A lone loop tryptophan stood out in an otherwise helical binding site on the target, a Nocardia protein annotated as a WXG100 family type VII secretion target.

Target sequence: MSDEVREFKVNLAQLEDLTARIRGFKEFASGYLAELDNKANALGSMWTGQAAAAYIEAHREWAVGAADVQDGLQAVQDATVRARESYSGAVTTNLRMLGR

The starting design was an 86-residue minibinder that laid two helices against this site.

Starting sequence: DELERAANYLRRLLRNYRKPYETYMAVLRKFLEEKKKKKEEGEEDGEEVEEEIEALESFMRALAEFFQAAEKFLMSIIEELSELIR

Structure prediction before any mutation:
């Protein structure tokens, strides 16, 4: 087996591991963010008027950033899936060309 | 390539994520300080104010834990993508 083929197999395994870890973190983050949002809403009753508005705005701005991070992780996950599928398609095509 | 663009996107997000977090913590820290000062001045609300201080401190710890976990994870992913692209 050539070094190039072995390197391809290692990279594919790394892509699979990366995809699974991103999925796991996104699930963790989704649950954690939901709990933070619940706590934030409960805390919001401590303030009224302009203090409450400042709190809500700061939370909103932070939450947008957290959602942006999750979107970025989704983009990476999509890219890794497409990379894995491209490799799998090439293998299948090669087998078909050999008459199998 | 698509993976390289995704990695660069994550680098930008990591750089930009810190400021909203720091702003939020600064607001919460200011509120915590105001609550502690009010506790020292208002004795008949002492138990209720103490519960509010503890809730605020707990929330700030949870927020910090999330940011630290996210920052560490993003840095790990970016590093691994860099190895794969190389």
């Amino acid at each position: 087996m050539s070094d190039e083929v072995r390197e391809f197999k290692v990279n594919l395994a790394q892509l699979e591991d990366l995809t699974a870890r991103i999925r796991g973190f996104k699930e963790f983050a989704s649950g954690y963010l939901a709990e933070l949002d619940n706590k934030a809403n409960a805390l919001g009753s401590m303030w009224t008027g302009q203090a409450a508005a400042a709190y809500i705005e700061a939370h909103r701005e932070w939450a947008v950033g957290a959602a942006d991070v999750q979107d970025g992780l989704q983009a990476v996950q999509d890219a890794t899936v497409r990379a894995r599928e491209s490799y799998s398609g090439a293998v299948t095509t090669n087998l078909r060309m050999l008459g199998r | 390539d698509e993976l390289e663009r995704a990695a660069n996107y994550l680098r930008r997000l990591l750089r930009n994520y810190r400021k909203p977090y720091e702003t939020y913590m600064a607001v919460l820290r200011k509120f915590l300080e105001e609550k502690k000062k009010k506790k020292e001045e208002g004795e008949e609300d002492g138990e209720e104010v103490e519960e509010e201080i503890e809730a605020l401190e707990s929330f700030m710890r949870a927020l910090a834990e999330f940011f630290q976990a996210a920052e560490k994870f993003l840095m790990s992913i970016i590093e691994e993508l860099s190895e794969l692209i190389r």

All structures and outcomes were computed rather than measured, with each effect judged by comparing the scores of predicted interfaces. Each round made replacements in the incumbent, the best binder so far, and they were carried forward only if the result outperformed it.

## Round 1: position 74

Leu74 to Ile altered a residue on binder helix 2 that rested against target Val69 and Leu73. The variant was level with the incumbent by the score. Isoleucine only grazed those two residues, and new contacts elsewhere, including binder Tyr21 with target Trp62, may have offset the looser fit.

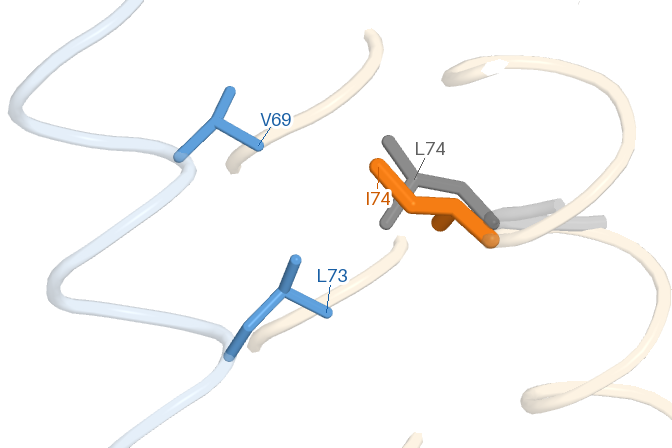
Leu74 to Ile beside target Val69 and Leu73, with the old side chain gray, the new one orange and target residues blue. Here and below, any dashes link polar atoms that lie close in one sampled model; the discussion ignores those that don't recur across predictions.

## Round 2: positions 73 and 84

Phe73 to Tyr was paired with Leu84 to Asn, both on helix 2. The phenylalanine had lain among target Arg21, Ile22, Phe25 and Leu73, and the leucine against target Asn11, Gln14 and Leu15. The pair underperformed severely in silico. Of those target partners, tyrosine kept only Phe25 and asparagine only Leu15. Added polarity probably disrupted nonpolar packing, though neither replacement could be blamed alone.

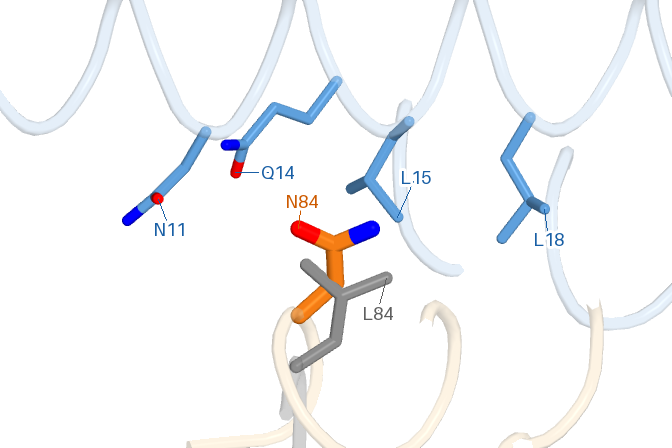
Leu84 to Asn with target Asn11, Gln14, Leu15 and Leu18.

## Round 3: position 84

Leu84 to Ile reshaped the side chain facing target Asn11, Gln14 and Leu15, near the binder's C terminus. The replacement was computed to be neutral. Isoleucine held on to target Gln14 and Leu15, suggesting that a similar hydrocarbon side chain served about as well.

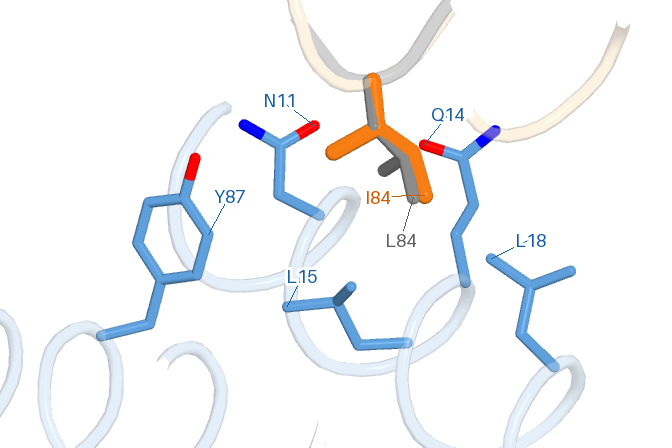
Leu84 to Ile near target Asn11, Gln14 and Leu15.

## Round 4: position 31

Phe31 to Tyr added a hydroxyl to a helix 1 ring that touched the target's loop residue Trp47, along with its Ala51 and Tyr55. This design was superior by the score and became the incumbent. The ring left target Tyr55 but stayed against Trp47 and Ala51, and it formed a hydrogen bond to the Ala51 backbone. That bond, added to aromatic packing, was the likely source of the gain.

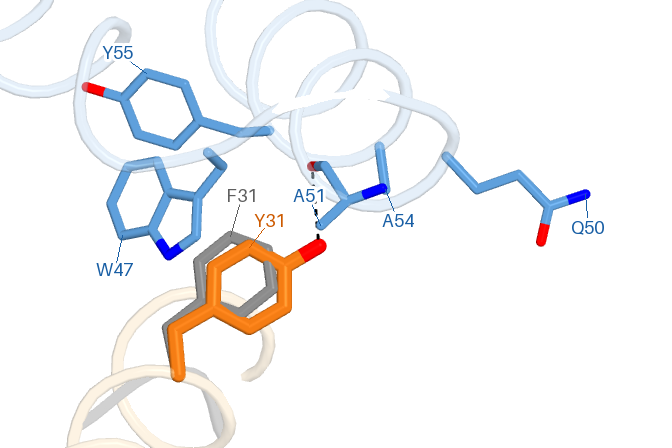
Phe31 to Tyr among target Trp47, Ala51 and Tyr55.

## Round 5: positions 24 and 76

Tyr24 to Thr on helix 1 came with Ser76 to Trp on helix 2. The tyrosine had nestled among target Tyr55, Ala58, His59 and Trp62, hydrogen bonding to Tyr55 and His59, while the serine had bonded to target Arg21. The combination was computed to be highly unfavorable. Threonine reached only target Ala58, bonding to its backbone, and tryptophan lay against target Leu18 and Arg21. Binder Tyr31 also lost its hydrogen bond. Removing the well-connected ring was a plausible cause, but it was not tested separately.

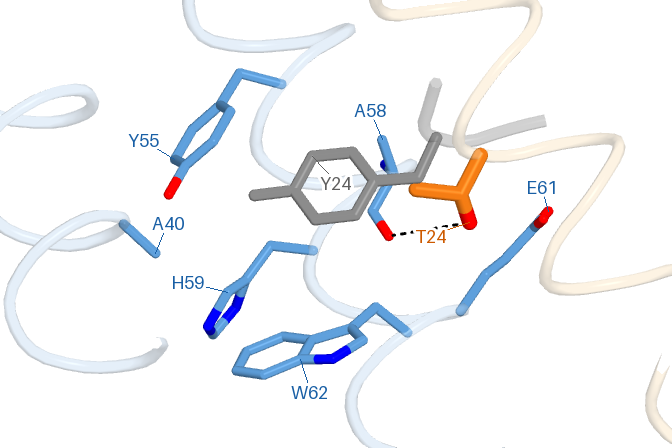
Tyr24 to Thr facing target Tyr55, Ala58, His59 and Trp62.

## Round 6: positions 56 and 65

Leu56 to Ile and Glu65 to Asp changed two helix 2 residues, the first touching target Trp47 and the second hydrogen bonding to target Tyr32. The score hardly distinguished the result from the incumbent. Isoleucine met both Met46 and Trp47 of the target, whereas the shorter aspartate scarcely reached Tyr32. A small gain and a small loss may have cancelled.

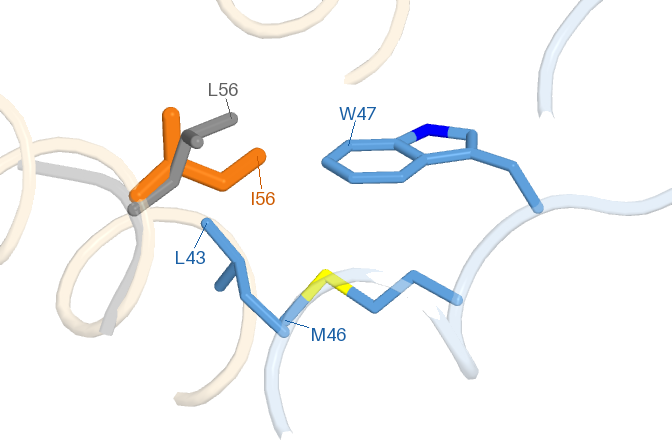
Leu56 to Ile beside target Leu43, Met46 and Trp47.

## Round 7: position 31

Tyr31 to Met put a flexible chain in place of the ring that touched target Trp47 and bonded to the backbone of target Ala51. It underperformed in silico. Methionine contacted target Trp47 and Tyr55 but made no such bond, supporting the idea that the hydroxyl had given tyrosine its advantage over phenylalanine.

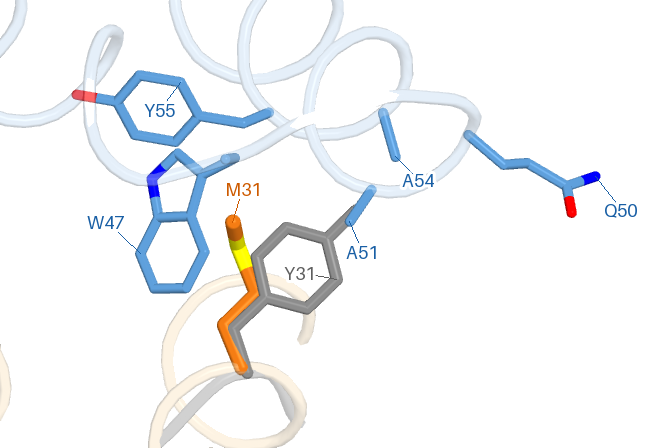
Tyr31 to Met with target Trp47, Ala51 and Tyr55.

## Round 8: positions 13 and 84

Leu13 to Glu, on helix 1, accompanied Leu84 to Phe. The first leucine had touched target Asp68, and the second target Gln14 and Leu15. Together they were computed to be roughly neutral. Glutamate added contact with target Val69 but brought a like charge close to Asp68, and phenylalanine met target Asn11, Leu15 and Tyr87. The new packing possibly balanced the repulsion.

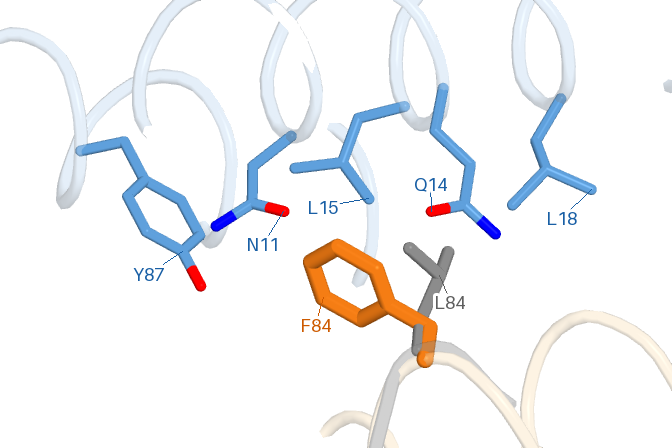
Leu84 to Phe near target Asn11, Leu15 and Tyr87.

## Round 9: positions 73 and 80

Phe73 to Leu was combined with Glu80 to Tyr. The ring had contacted target Arg21, Ile22, Phe25 and Leu73. The glutamate, farther along helix 2, had formed a salt bridge with target Arg21 while lying against Leu18 and near Asp17. The variant was inferior by the score. Leucine retained only target Phe25 and Leu73, and tyrosine traded the salt bridge for a hydrogen bond to target Asp17. Either the reduced packing or the lost charge pair could have been responsible.

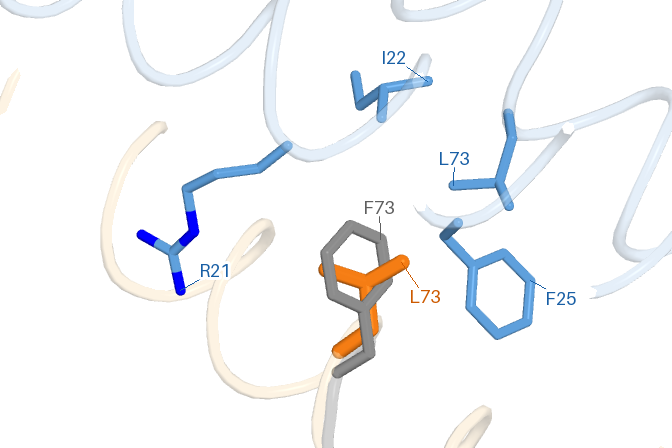
Phe73 to Leu among target Arg21, Ile22, Phe25 and Leu73.

## Round 10: positions 73 and 80

Phe73 to Tyr and Glu80 to Asp revisited the ring beside target Ile22 and Leu73 and the acid beside target Leu18 and Arg21. These replacements were computed to be unfavorable. Aspartate preserved the salt bridge but no longer touched target Leu18. Tyrosine again lost target Ile22 and Leu73, as in round 2, hinting that this nonpolar patch accommodated a hydroxyl poorly, although neither round isolated it.

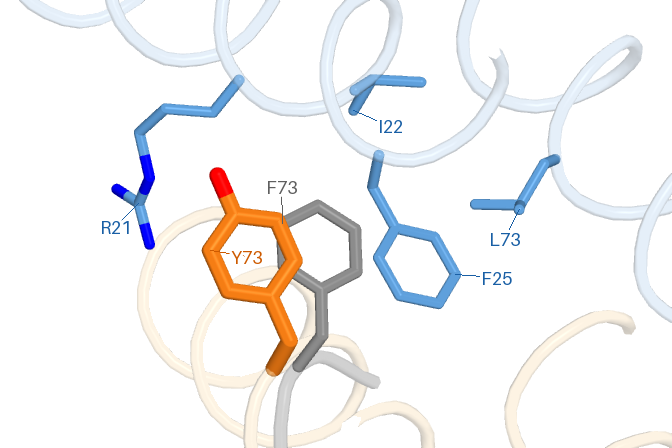
Phe73 to Tyr with target Arg21, Ile22, Phe25 and Leu73.

## Round 11: positions 52 and 66

Glu52 to Met was made alongside Phe66 to Tyr on helix 2. The glutamate had leaned on target Met46, and the ring had occupied a broad patch including target Tyr32, Leu33 and Trp62. The design roughly matched the incumbent in silico. Methionine stayed on target Met46, while tyrosine gave up target Phe28 and Ala29 and gained Ala66. Keeping most of the aromatic packing was apparently enough.

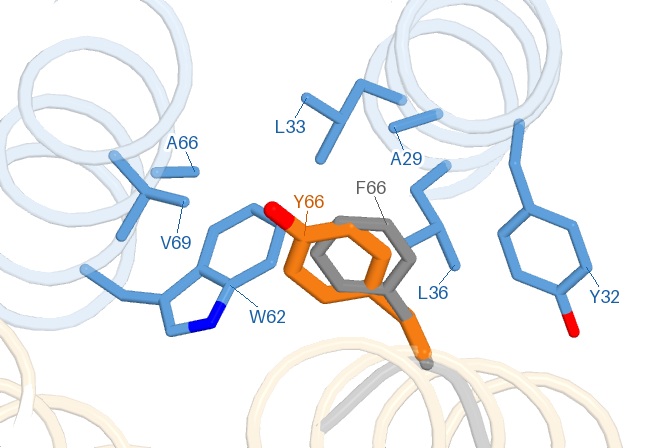
Phe66 to Tyr amid target Tyr32, Leu33, Leu36, Trp62 and Ala66.

## Round 12: positions 31 and 52

Tyr31 to Met was joined by Glu52 to Gln. The tyrosine had engaged target Trp47 and Ala51, and the glutamate target Met46. By the score, the result was inferior. Glutamine kept the same partner, while methionine again lay on target Trp47 and Tyr55 without a hydrogen bond. Since Tyr31 to Met had underperformed alone, it probably accounted for this loss too.

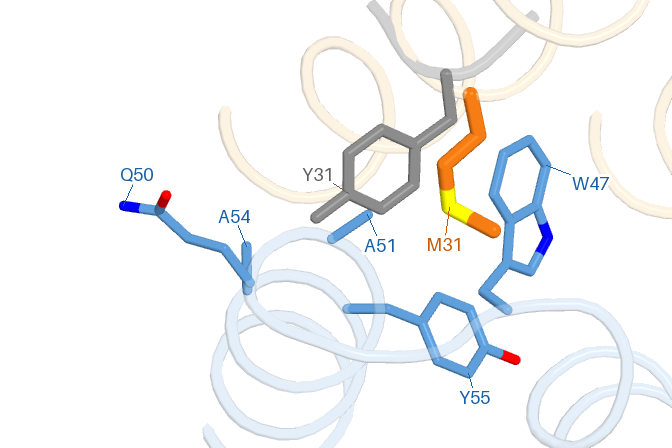
Tyr31 to Met beside target Trp47, Ala51 and Tyr55.

## Round 13: positions 13 and 65

Leu13 to Ile and Glu65 to Ile placed an isoleucine on each helix. The leucine had touched target Asp68, and the glutamate had hydrogen bonded to target Tyr32. The pair outperformed the incumbent in silico, and both were carried forward with binder Tyr31. Binder Ile13 reached target Val69 as well as Asp68, and binder Ile65 rested against target Tyr32. Better nonpolar contact seemed the likely reason, but the credit could not be divided.

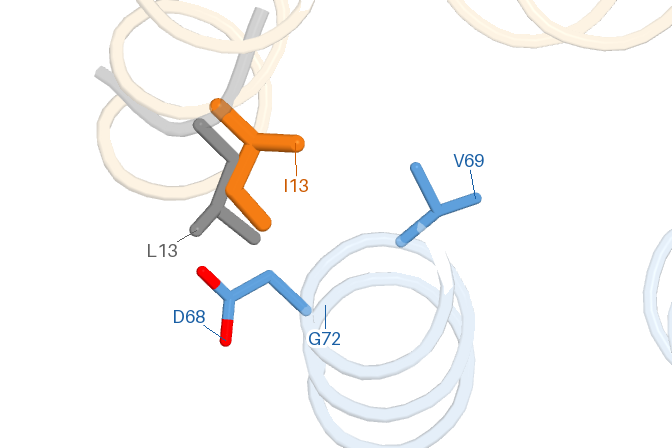
Leu13 to Ile opposite target Asp68, Val69 and Gly72.

## Round 14: positions 24 and 65

Tyr24 to Asn replaced the ring set among target Tyr55, Ala58, His59 and Trp62, while Ile65 to Glu reverted the residue on target Tyr32. The design was far inferior by the score. Asparagine touched only target Ala58, glutamate hardly met Tyr32, and binder Tyr31 lost its hydrogen bond. The resemblance to round 5 pointed toward the missing ring, though the reversion may have contributed.

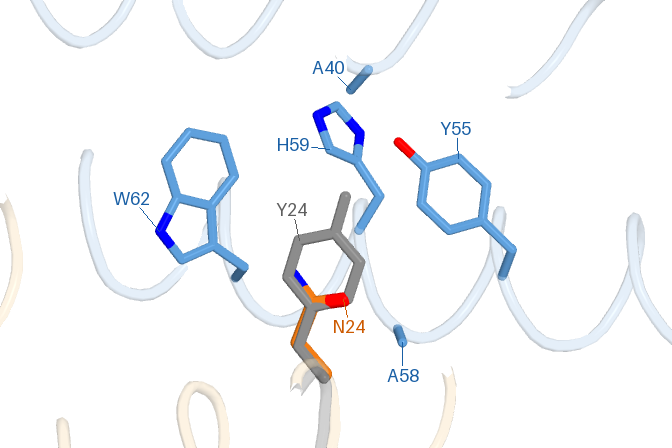
Tyr24 to Asn with target Tyr55, Ala58, His59 and Trp62.

## Round 15: position 27

Val27 to Glu introduced a charge on helix 1, where valine had only brushed target Tyr55 and Ala58. The replacement was computed to be unfavorable. Glutamate settled against target Ala58, but binder Tyr31 lost its bond to target Ala51, and binder Tyr21 parted from target Trp62. The longer, charged side chain may have disturbed the seating of its neighbors.

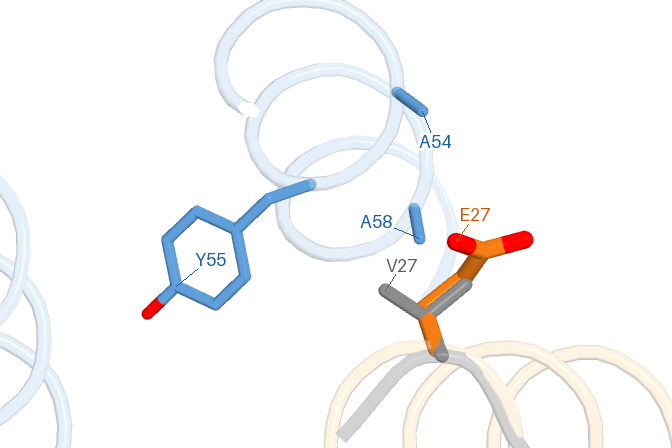
Val27 to Glu near target Ala54, Tyr55 and Ala58.

## Round 16: position 52

Glu52 to Gln, now alone, removed the charge from the residue beside target Met46. In silico, it made little difference. Glutamine kept that contact, suggesting that the charge was dispensable and fitting the interpretation of round 12.

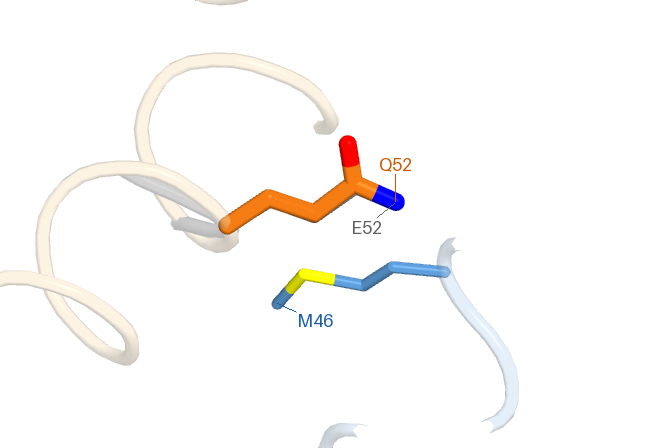
Glu52 to Gln next to target Met46.

## Round 17: position 55

Ala55 to Met lengthened a helix 2 side chain that had skimmed target Leu43 and Met46. The variant was on a par with the incumbent by the score. Methionine made fuller contact with both, so the contacts did not explain the lack of gain.

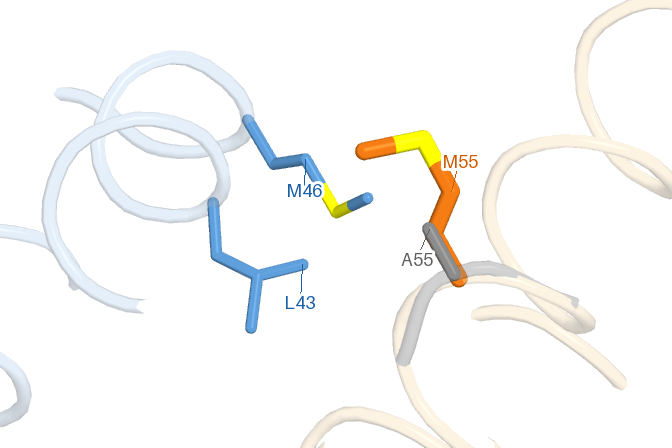
Ala55 to Met beside target Leu43 and Met46.

## Round 18: positions 69 and 74

Ala69 to Leu was tried with Leu74 to Ile on helix 2. The alanine had lain just within reach of target Phe25 and Phe28, and the leucine against target Val69 and Leu73. The computed effect was about neutral. Binder Leu69 engaged target Phe28, but binder Ile74 kept only target Val69, and binder Ile65 left target Tyr32. Packing seemed to have been redistributed with no net benefit.

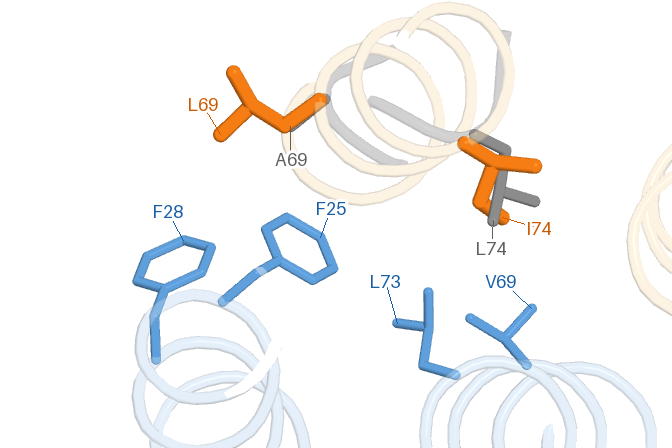
Ala69 to Leu and Leu74 to Ile with target Phe25, Phe28, Val69 and Leu73.

## The final design and what the predictions favored

The best design overall came from round 13. It carried Leu13 to Ile, Phe31 to Tyr and Glu65 to Ile, was superior to the start by the score, and had a confidently predicted interface.

Final sequence: DELERAANYLRRILRNYRKPYETYMAVLRKYLEEKKKKKEEGEEDGEEVEEEIEALESFMRALAIFFQAAEKFLMSIIEELSELIR

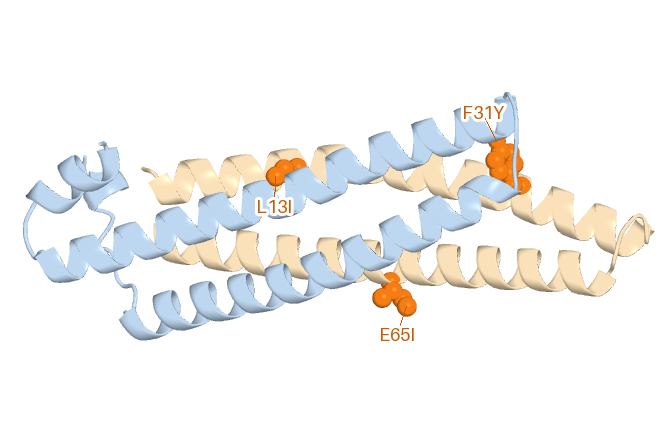
The whole final complex, with the target pale blue, the binder pale orange and side chains that differ from the start as orange spheres.

The predictions favored a long nonpolar face with aromatic anchors and a few well-placed polar groups. The clearest preference was for tyrosine at binder position 31, against target Trp47 and hydrogen bonded to the backbone of target Ala51. Isoleucines at binder positions 13 and 65, facing target Val69 and Tyr32, were favored as a pair. Paired replacements also argued for keeping binder Tyr24 between target Tyr55 and Trp62, and binder Phe73 against target Ile22, Phe25 and Leu73, with binder Glu80 bridging to target Arg21. Binder Phe59 and Phe66 covered the middle of the site, although the former was never varied and the latter was only exchanged for tyrosine.

Binder positions 52, 55, 56, 69 and 74 tolerated the replacements tried, and position 84 accepted other large nonpolar residues, but extra contact did not ensure a gain. The predictions disfavored methionine at binder position 31 and glutamate at 27, as well as designs containing a small polar residue at 24, or tyrosine or leucine at 73.